Student: The target is Caspase recruitment domain-containing protein 19: MTDLDDYHEQLQKDAHFLCSDQRMDTELVDRLVLQLNRIYPQILSDKEAHRFRNQSVPTKVRLAELLKHLNEKGEESCHEFYRGLHIHAEDIYYSLPSRVRQRGENT
The starting minibinder is: HMSRRMRRRMRRMLRRIKRILMRLLKRLDRMRIAAHRRAQEAEAAGDEEGAAAAQRENKMLRAMQDMADELLPMVHRLQ

This is the structural model for those sequences.
């Protein structure tokens, strides 16, 4: 069975859901950006964290740009995004298309 | 072919295991952030030994989170 994808592929599948879900509000997005900036290895530089926390940009736009940026950075960056999402927004994490599929397609 | 009583008991046990693993993930996350800050402070102070120790801690904490991340999907699927 090849039902599990790499984290960057999972993020490509989940991006639309994430950008459309009302629970991905400003507070959560800011928390995720800060976590990616504050862990080792540092996934987001200080400059990148400032960019993605710019309050003059609507939150949905900032999230879309963040997800695209993480995909471009590679597998490790996407993995750490999912870890942060799991920690800070467990309900969203288990609602993702990529996670629902892991339980089997017929259930 | 588990009974209804057994399935309820299994689900309660799995929820407890999931809660423990989630608490572990969150604690390890805070420890990673603290260790990274210590590594940065040690580097700024020229403390090579302290920086190396903090980096070893970071790698260990990440490995522990990876183990928990592997277990959580299994627990979730069994519910």
């Amino acid at each position: 069975m090849t039902d599990l994808d790499d984290y960057h592929e999972q993020l490509q599948k989940d991006a639309h859901f994430l950008c459309s879900d009302q629970r991905m509000d400003t507070e959560l997005v800011d928390r995720l950006v800060l976590q990616l900036n504050r862990i080792y290895p540092q996934i987001l530089s200080d400059k990148e964290a400032h960019r993605f926390r710019n309050q003059s940009v609507p939150t949905k736009v900032r999230l879309a740009e963040l997800l695209k940026h993480l995909n471009e950075k590679g597998e490790e960056s996407c993995h750490e995004f999912y870890r942060g999402l799991h920690i800070h927004a467990e309900d969203i994490y288990y609602s993702l298309p990529s996670r629902v599929r892991q339980r089997g397609e017929n259930t | 072919h588990m009974s209804r009583r057994m399935r309820r008991r299994m689900r309660r046990m799995l929820r407890r295991i999931k809660r423990i693993l989630m608490r572990l993930l969150k604690r390890l996350d805070r420890m990673r952030i603290a260790a990274h800050r210590r590594a940065q402070e040690a580097e700024a102070a020229g403390d090579e030994e302290g920086a190396a120790a903090a980096q070893r801690e970071n790698k260990m904490l990440r490995a522990m989170q990876d183990m928990a991340d592997e277990l959580l999907p299994m627990v979730h699927r069994l519910q």

Tutor: Every structure and outcome here is a computed prediction, with no lab measurement behind it.

Student: Is the M22F, L25W, Q55E, H76F variant predicted to bind more strongly?

Tutor: No, far more weakly, so the start remains the incumbent. In its first helix, M22 lies against target H86 and E90, and L25 grazes H86 and I87. In its second, Q55 hydrogen-bonds to target Y40 and H76 meets Y94. The variant has no reliable placement, so crowding by the new rings is only a guess.

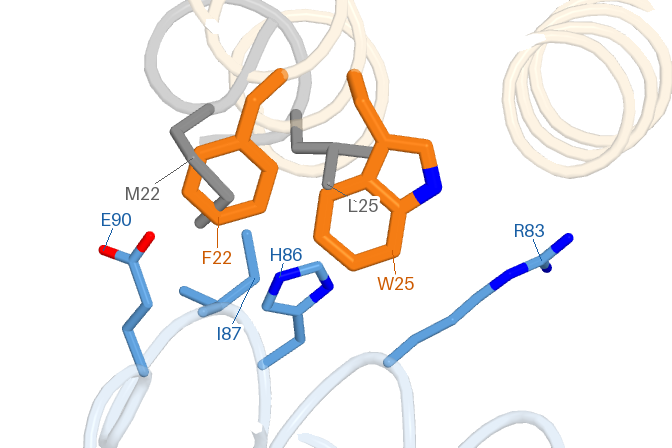
M22F and L25W near target H86, I87 and E90, with old side chains gray, new ones orange and target residues blue. Dashes in these pictures mark polar contacts in a single prediction; the description keeps to bonds found in a majority of the models.

Student: Does H76W alone improve predicted binding, or is it a liability?

Tutor: Neither; it's about neutral and isn't kept. The larger ring still meets target Y94, reaches R103 and hydrogen-bonds to R99's backbone, yet those additions bring no clear gain.

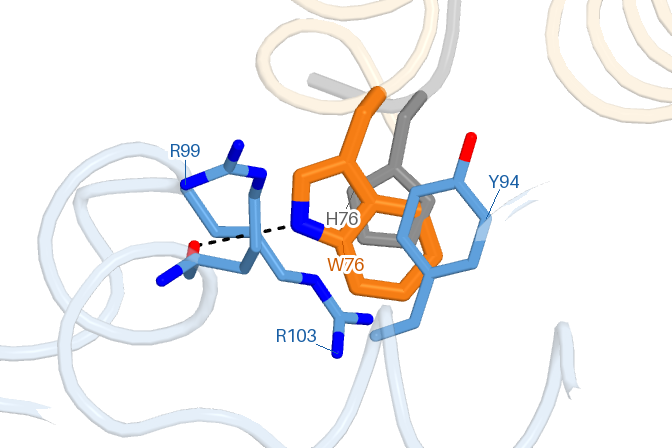
H76W with target Y94, R99 and R103.

Student: Briefly: M22G, R32K, Q55M, R62L and predicted binding?

Tutor: They impair it greatly. Glycine gives up the contacts with target H86 and E90, methionine loses the hydrogen bond to Y40, and leucine drops the salt bridge to target E76. Lysine preserves the bridge to target E80. Any of the losses could matter.

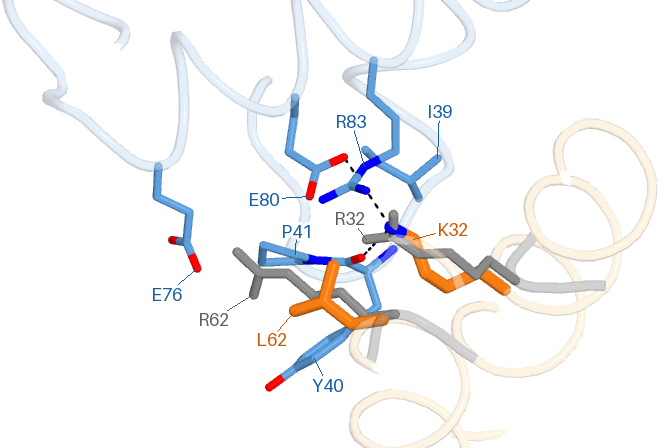
R32K and R62L with target Y40, E76, E80 and R83.

Student: Should L72Q with H76S make a stronger binder?

Tutor: No, a weaker one is predicted. Glutamine still touches target H86, but serine hardly reaches Y94, and binder Q65 loses its hydrogen bond to target R83. Small or polar side chains may cover this aromatic patch poorly.

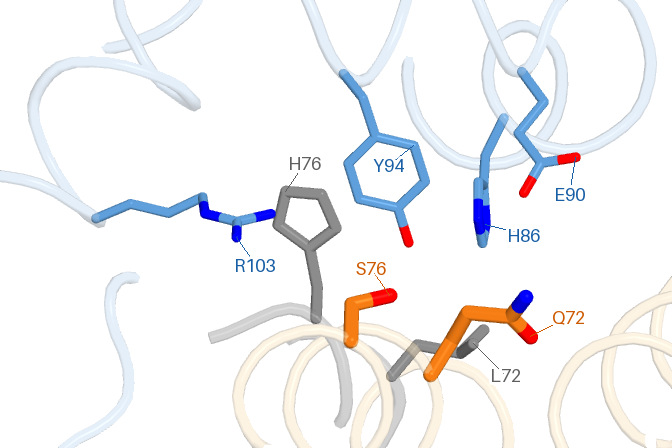
L72Q and H76S with target H86, Y94 and R103.

Student: Is D29N with Q55R expected to help or hurt?

Tutor: It improves predicted binding and becomes the incumbent. Asparagine keeps aspartate's hydrogen bond to target Q35 and its contact with I87, without the charge. Arginine rests against target Y40, though glutamine's hydrogen bond is gone. The contacts don't explain the gain, and neither edit can take sole credit.

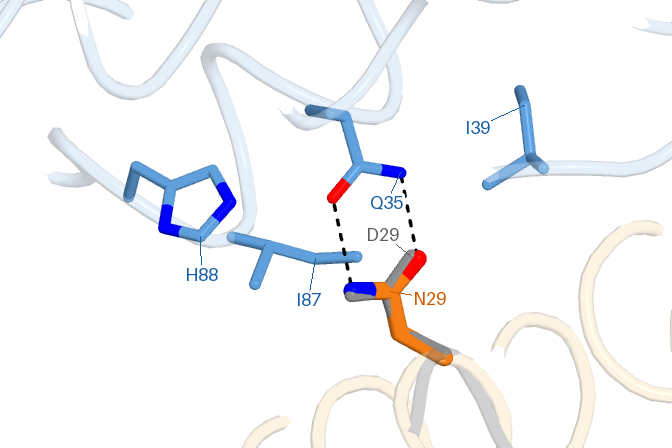
D29N with target Q35 and I87.

Student: What do D69E and H76W do to modelled binding?

Tutor: Little, so the incumbent stays. Glutamate retains the salt bridge to target R83, and tryptophan touches Y94 and R103, as histidine already does here. Binder R32 loses touch with target I39, and binder L72 with H86.

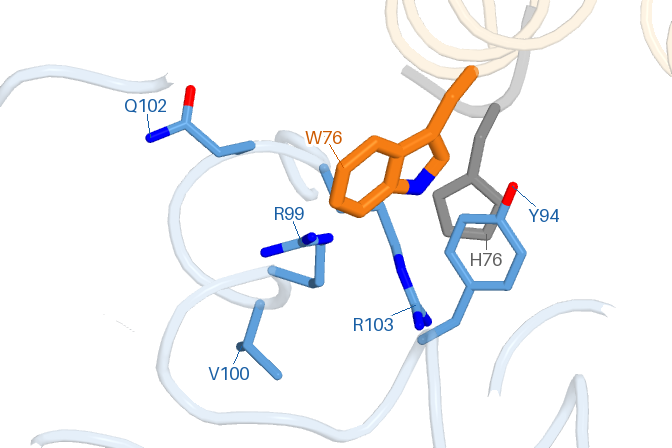
H76W with target Y94, R99 and R103.

Student: Is the N58F variant a stronger predicted binder?

Tutor: No, a far weaker one. Both side chains lie against target Y40, but now binder D69 loses its salt bridge to target R83, and binder Q65 its contact there. The bulky ring may nudge the second helix out of position.

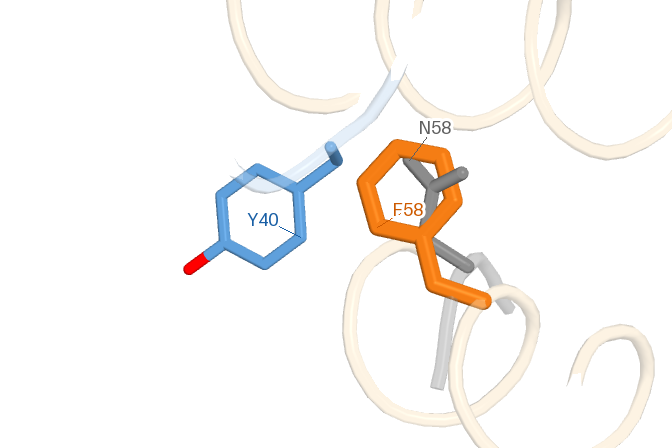
N58F with target Y40.

Student: Are R32K and L72F a predicted improvement or a liability?

Tutor: A liability. Lysine keeps the bridge to target E80 but loses arginine's hydrogen bond to the Y40 backbone. Phenylalanine adds target Y94 to leucine's contact with H86. The lost bond may matter, but so may the added bulk.

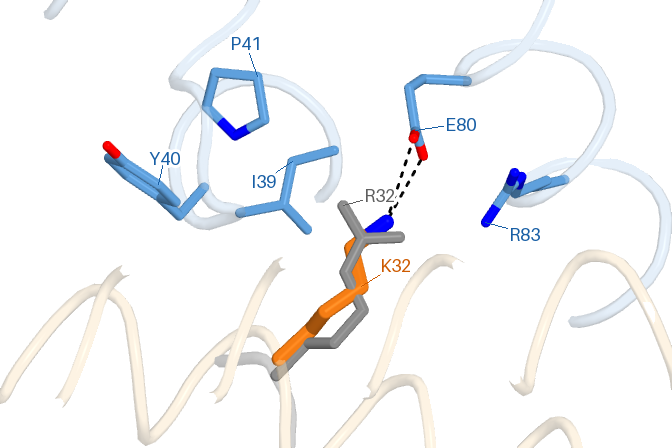
R32K with target I39, Y40, E80 and R83.

Student: Briefly: H36Y, R62M, Q65E, D69F and expected binding?

Tutor: They impair it severely. Tyrosine trades target I39 for a hydrogen bond to Q42. Methionine forfeits salt bridges to target E76 and E80, glutamate leaves R83, and phenylalanine touches R83 without pairing with its charge. Nonpolar replacements probably serve this charged patch badly.

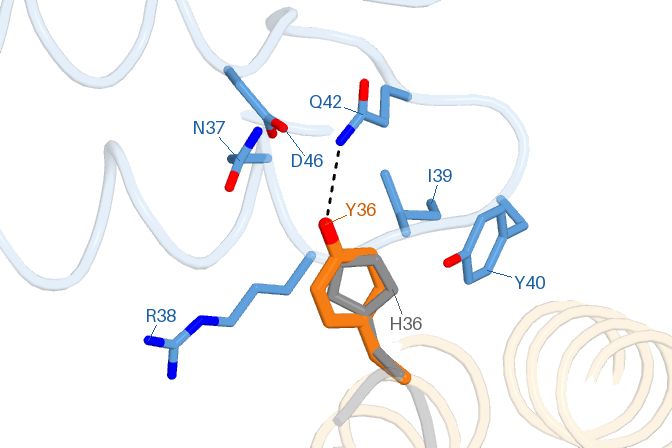
H36Y with target R38, I39, Y40 and Q42, the old binder overlaid on the new pose.

Student: Is the H36N, E43A, D69E, H76W variant predicted to be stronger?

Tutor: Yes, and it becomes the incumbent. Asparagine stays beside target I39 and Y40 and gains a hydrogen bond to R38's backbone. Glutamate bridges target R83 and now hydrogen-bonds to H79, while tryptophan holds Y94 and R103. Binder position 43 has no lasting contact either way. Since D69E with H76W was neutral, the gain seems to need H36N, E43A or both.

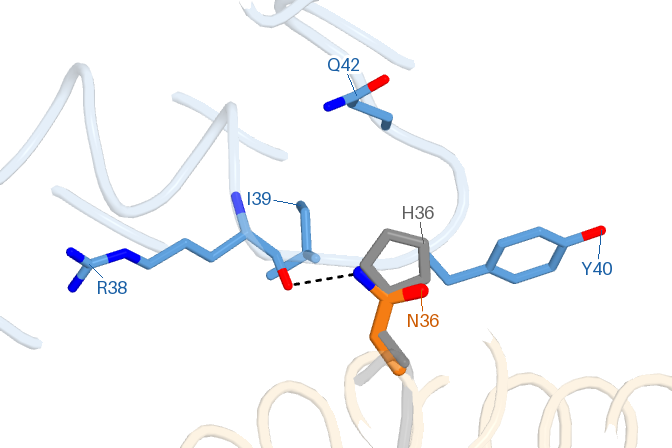
H36N with target R38, I39 and Y40.

Student: Do N29T and R62Y help or harm modelled binding?

Tutor: They harm it greatly. Threonine still touches target Q35 and I87 but loses the hydrogen bond to Q35. Tyrosine reduces the salt bridge with target E76 to a hydrogen bond. Both helices thus give up a polar anchor, a plausible cause.

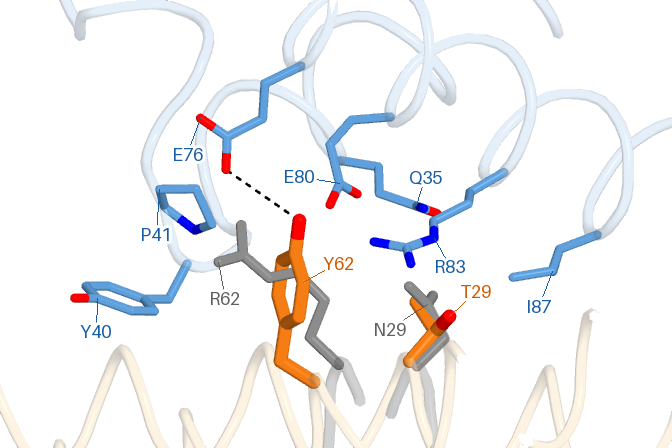
R62Y and N29T with target Q35, E76 and I87.

Student: And R62Y with D66Q: what is the predicted effect?

Tutor: It impairs binding. Tyrosine again hydrogen-bonds to target E76 and now touches P41, while glutamine only skims R83, which aspartate bridged. Neutral side chains appear to be poor substitutes for these charge pairs.

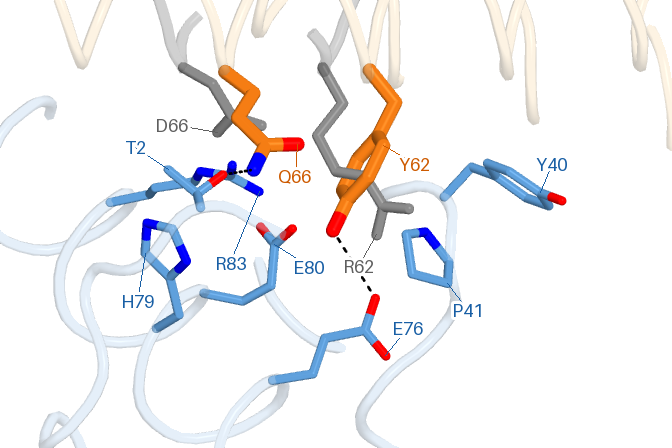
R62Y and D66Q with target P41, E76 and R83.

Student: Should the P73A variant bind more strongly?

Tutor: Yes, it's predicted to, and it's the new incumbent. Neither residue holds a steady target contact, but binder L25 now settles against target H86 and I87, and binder E69 lies more snugly against R83. Proline disrupts helical hydrogen bonding, so alanine may let the second helix, and the pair of helices, sit better.

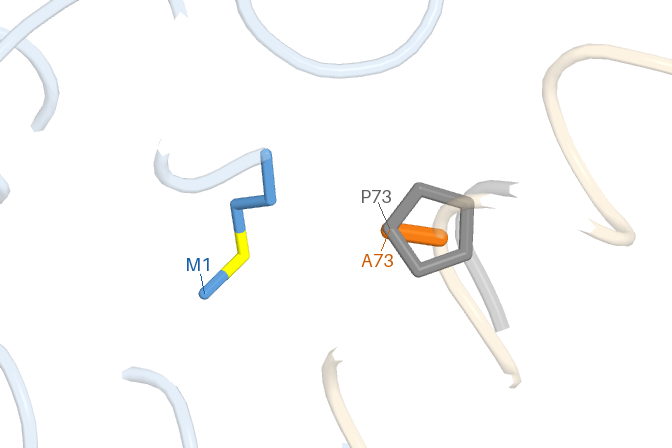
P73A with target M1.

Student: Do N36L and W76Y improve predicted binding, or are they a liability?

Tutor: They're a liability. Tyrosine preserves tryptophan's contacts with target Y94, R99 and R103. Leucine stays near target R38 but its side chain cannot hydrogen-bond to that backbone, and binder L25 loses target H86 and I87. N36L is the likelier cause, though it isn't isolated.

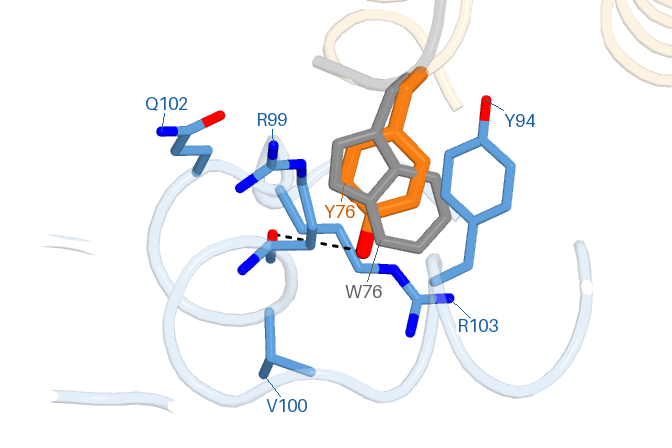
W76Y with target Y94, R99 and R103.

Student: Briefly: M22F, N29R, R62K, W76L and computed binding?

Tutor: They impair it heavily, and the binder shifts position. Phenylalanine keeps target H86 and E90, but arginine abandons Q35 and I87, and neither lysine nor leucine holds a steady contact. Even conserving the positive charge doesn't save the bridge to target E76 here.

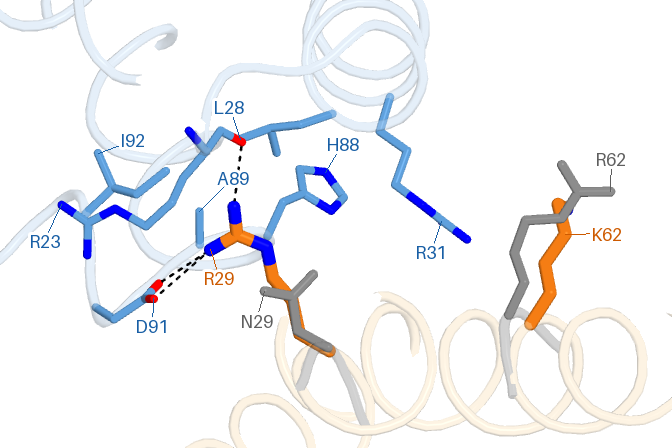
N29R and R62K with target R31, H88 and D91, the old binder overlaid on the new pose.

Student: Is the M22D, N29P, A73Y, R77N variant expected to be stronger?

Tutor: No, far weaker. Aspartate swaps contact with target H86 and E90 for a hydrogen bond to Y94. Proline loses the bond to target Q35 and may distort the first helix. Tyrosine only brushes target D3, and asparagine drops arginine's faint contacts. The blame can't be apportioned.

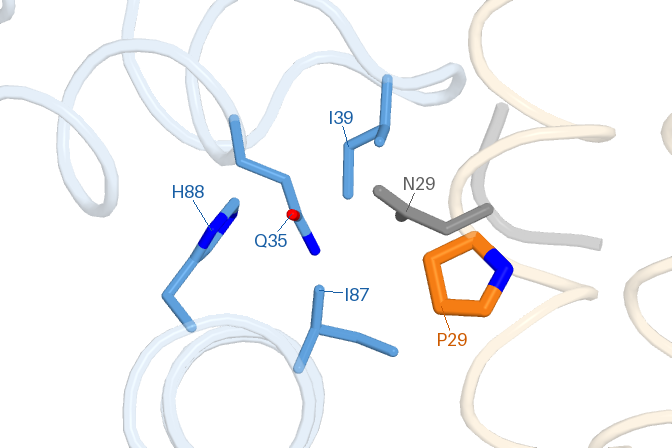
N29P with target Q35 and I87.

Student: Are N29I, R55Y, W76I and R77Y predicted to help or hurt?

Tutor: They hurt badly. Binder I29 touches target Q35 without hydrogen-bonding, and binder I76 keeps Y94 but loses R99 and R103. Binder Y55 stays against target Y40, while binder Y77 finds no lasting partner. Every replacement of N29 has lost the Q35 bond in a much poorer variant, though always alongside other edits.

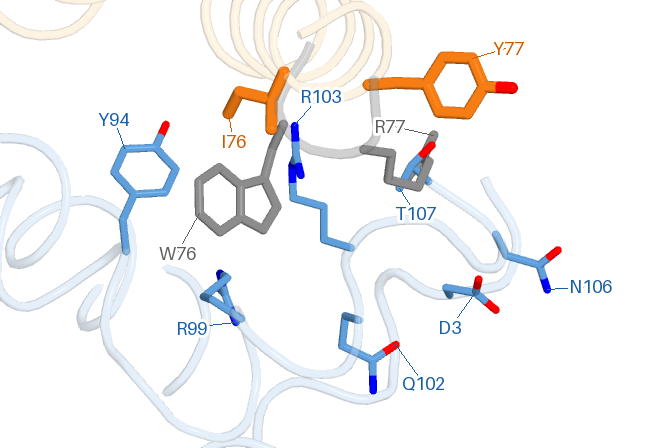
W76I and R77Y with target Y94, R99 and R103.

Student: Briefly: L72W and predicted binding?

Tutor: It impairs it. Tryptophan keeps target H86 and adds Y94, but binder K18 loses both Y94 and its salt bridge to E90, and binder L25 loses H86. A large ring here may crowd the first helix, which also fits the result with L72F.

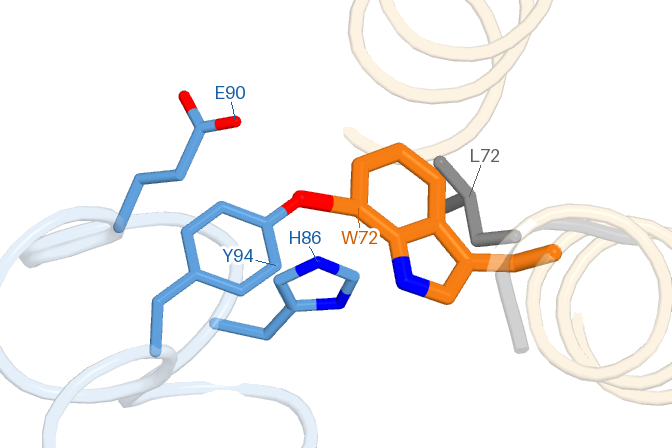
L72W with target H86, E90 and Y94.

Student: Is the R55F variant a stronger binder in the predictions?

Tutor: No, it's expected to bind about as well, so the incumbent stays. Phenylalanine lies against target Y40 as arginine does, suggesting that this contact doesn't need a positive charge.

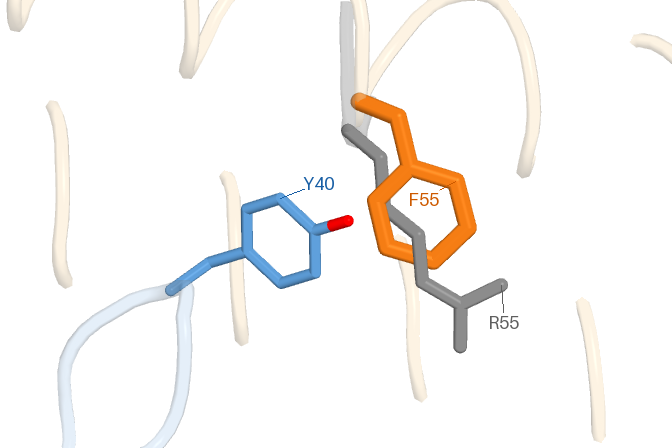
R55F with target Y40.

Student: Which design comes out best overall?

Tutor: The incumbent from the P73A step, carrying D29N, H36N, E43A, Q55R, D69E, P73A and H76W. It has a confidently modelled interface and is predicted to bind far better than the start.
Its sequence is: HMSRRMRRRMRRMLRRIKRILMRLLKRLNRMRIAANRRAQEAAAAGDEEGAAAARRENKMLRAMQDMAEELLAMVWRLQ

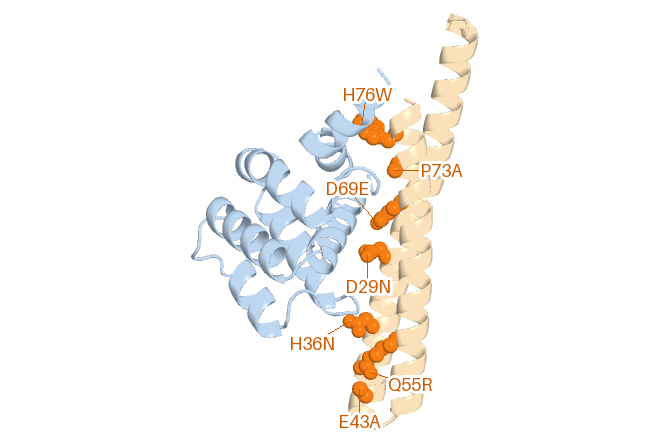
The final complex, with the target pale blue, the binder pale orange and side chains that differ from the start as orange spheres.

Student: What does this target want from a binder?

Tutor: The predictions favor matched charges: binder R32 and R62 against target E80 and E76, binder D66 and E69 around target R83, and binder K18 against target E90. They favor compact amides at binder positions 29 and 36, hydrogen-bonding to target Q35 and the R38 backbone.

Binder M22, L25 and L72 supply moderately sized nonpolar cover around target H86 and I87. An aromatic at binder position 76 suits target Y94, while position 55 accepts arginine or phenylalanine against target Y40. Alanine is preferred to proline at binder position 73.

The predictions argue against large rings at binder positions 58 and 72 and, less firmly because those edits came in groups, against removing the salt bridges or the asparagine hydrogen bonds.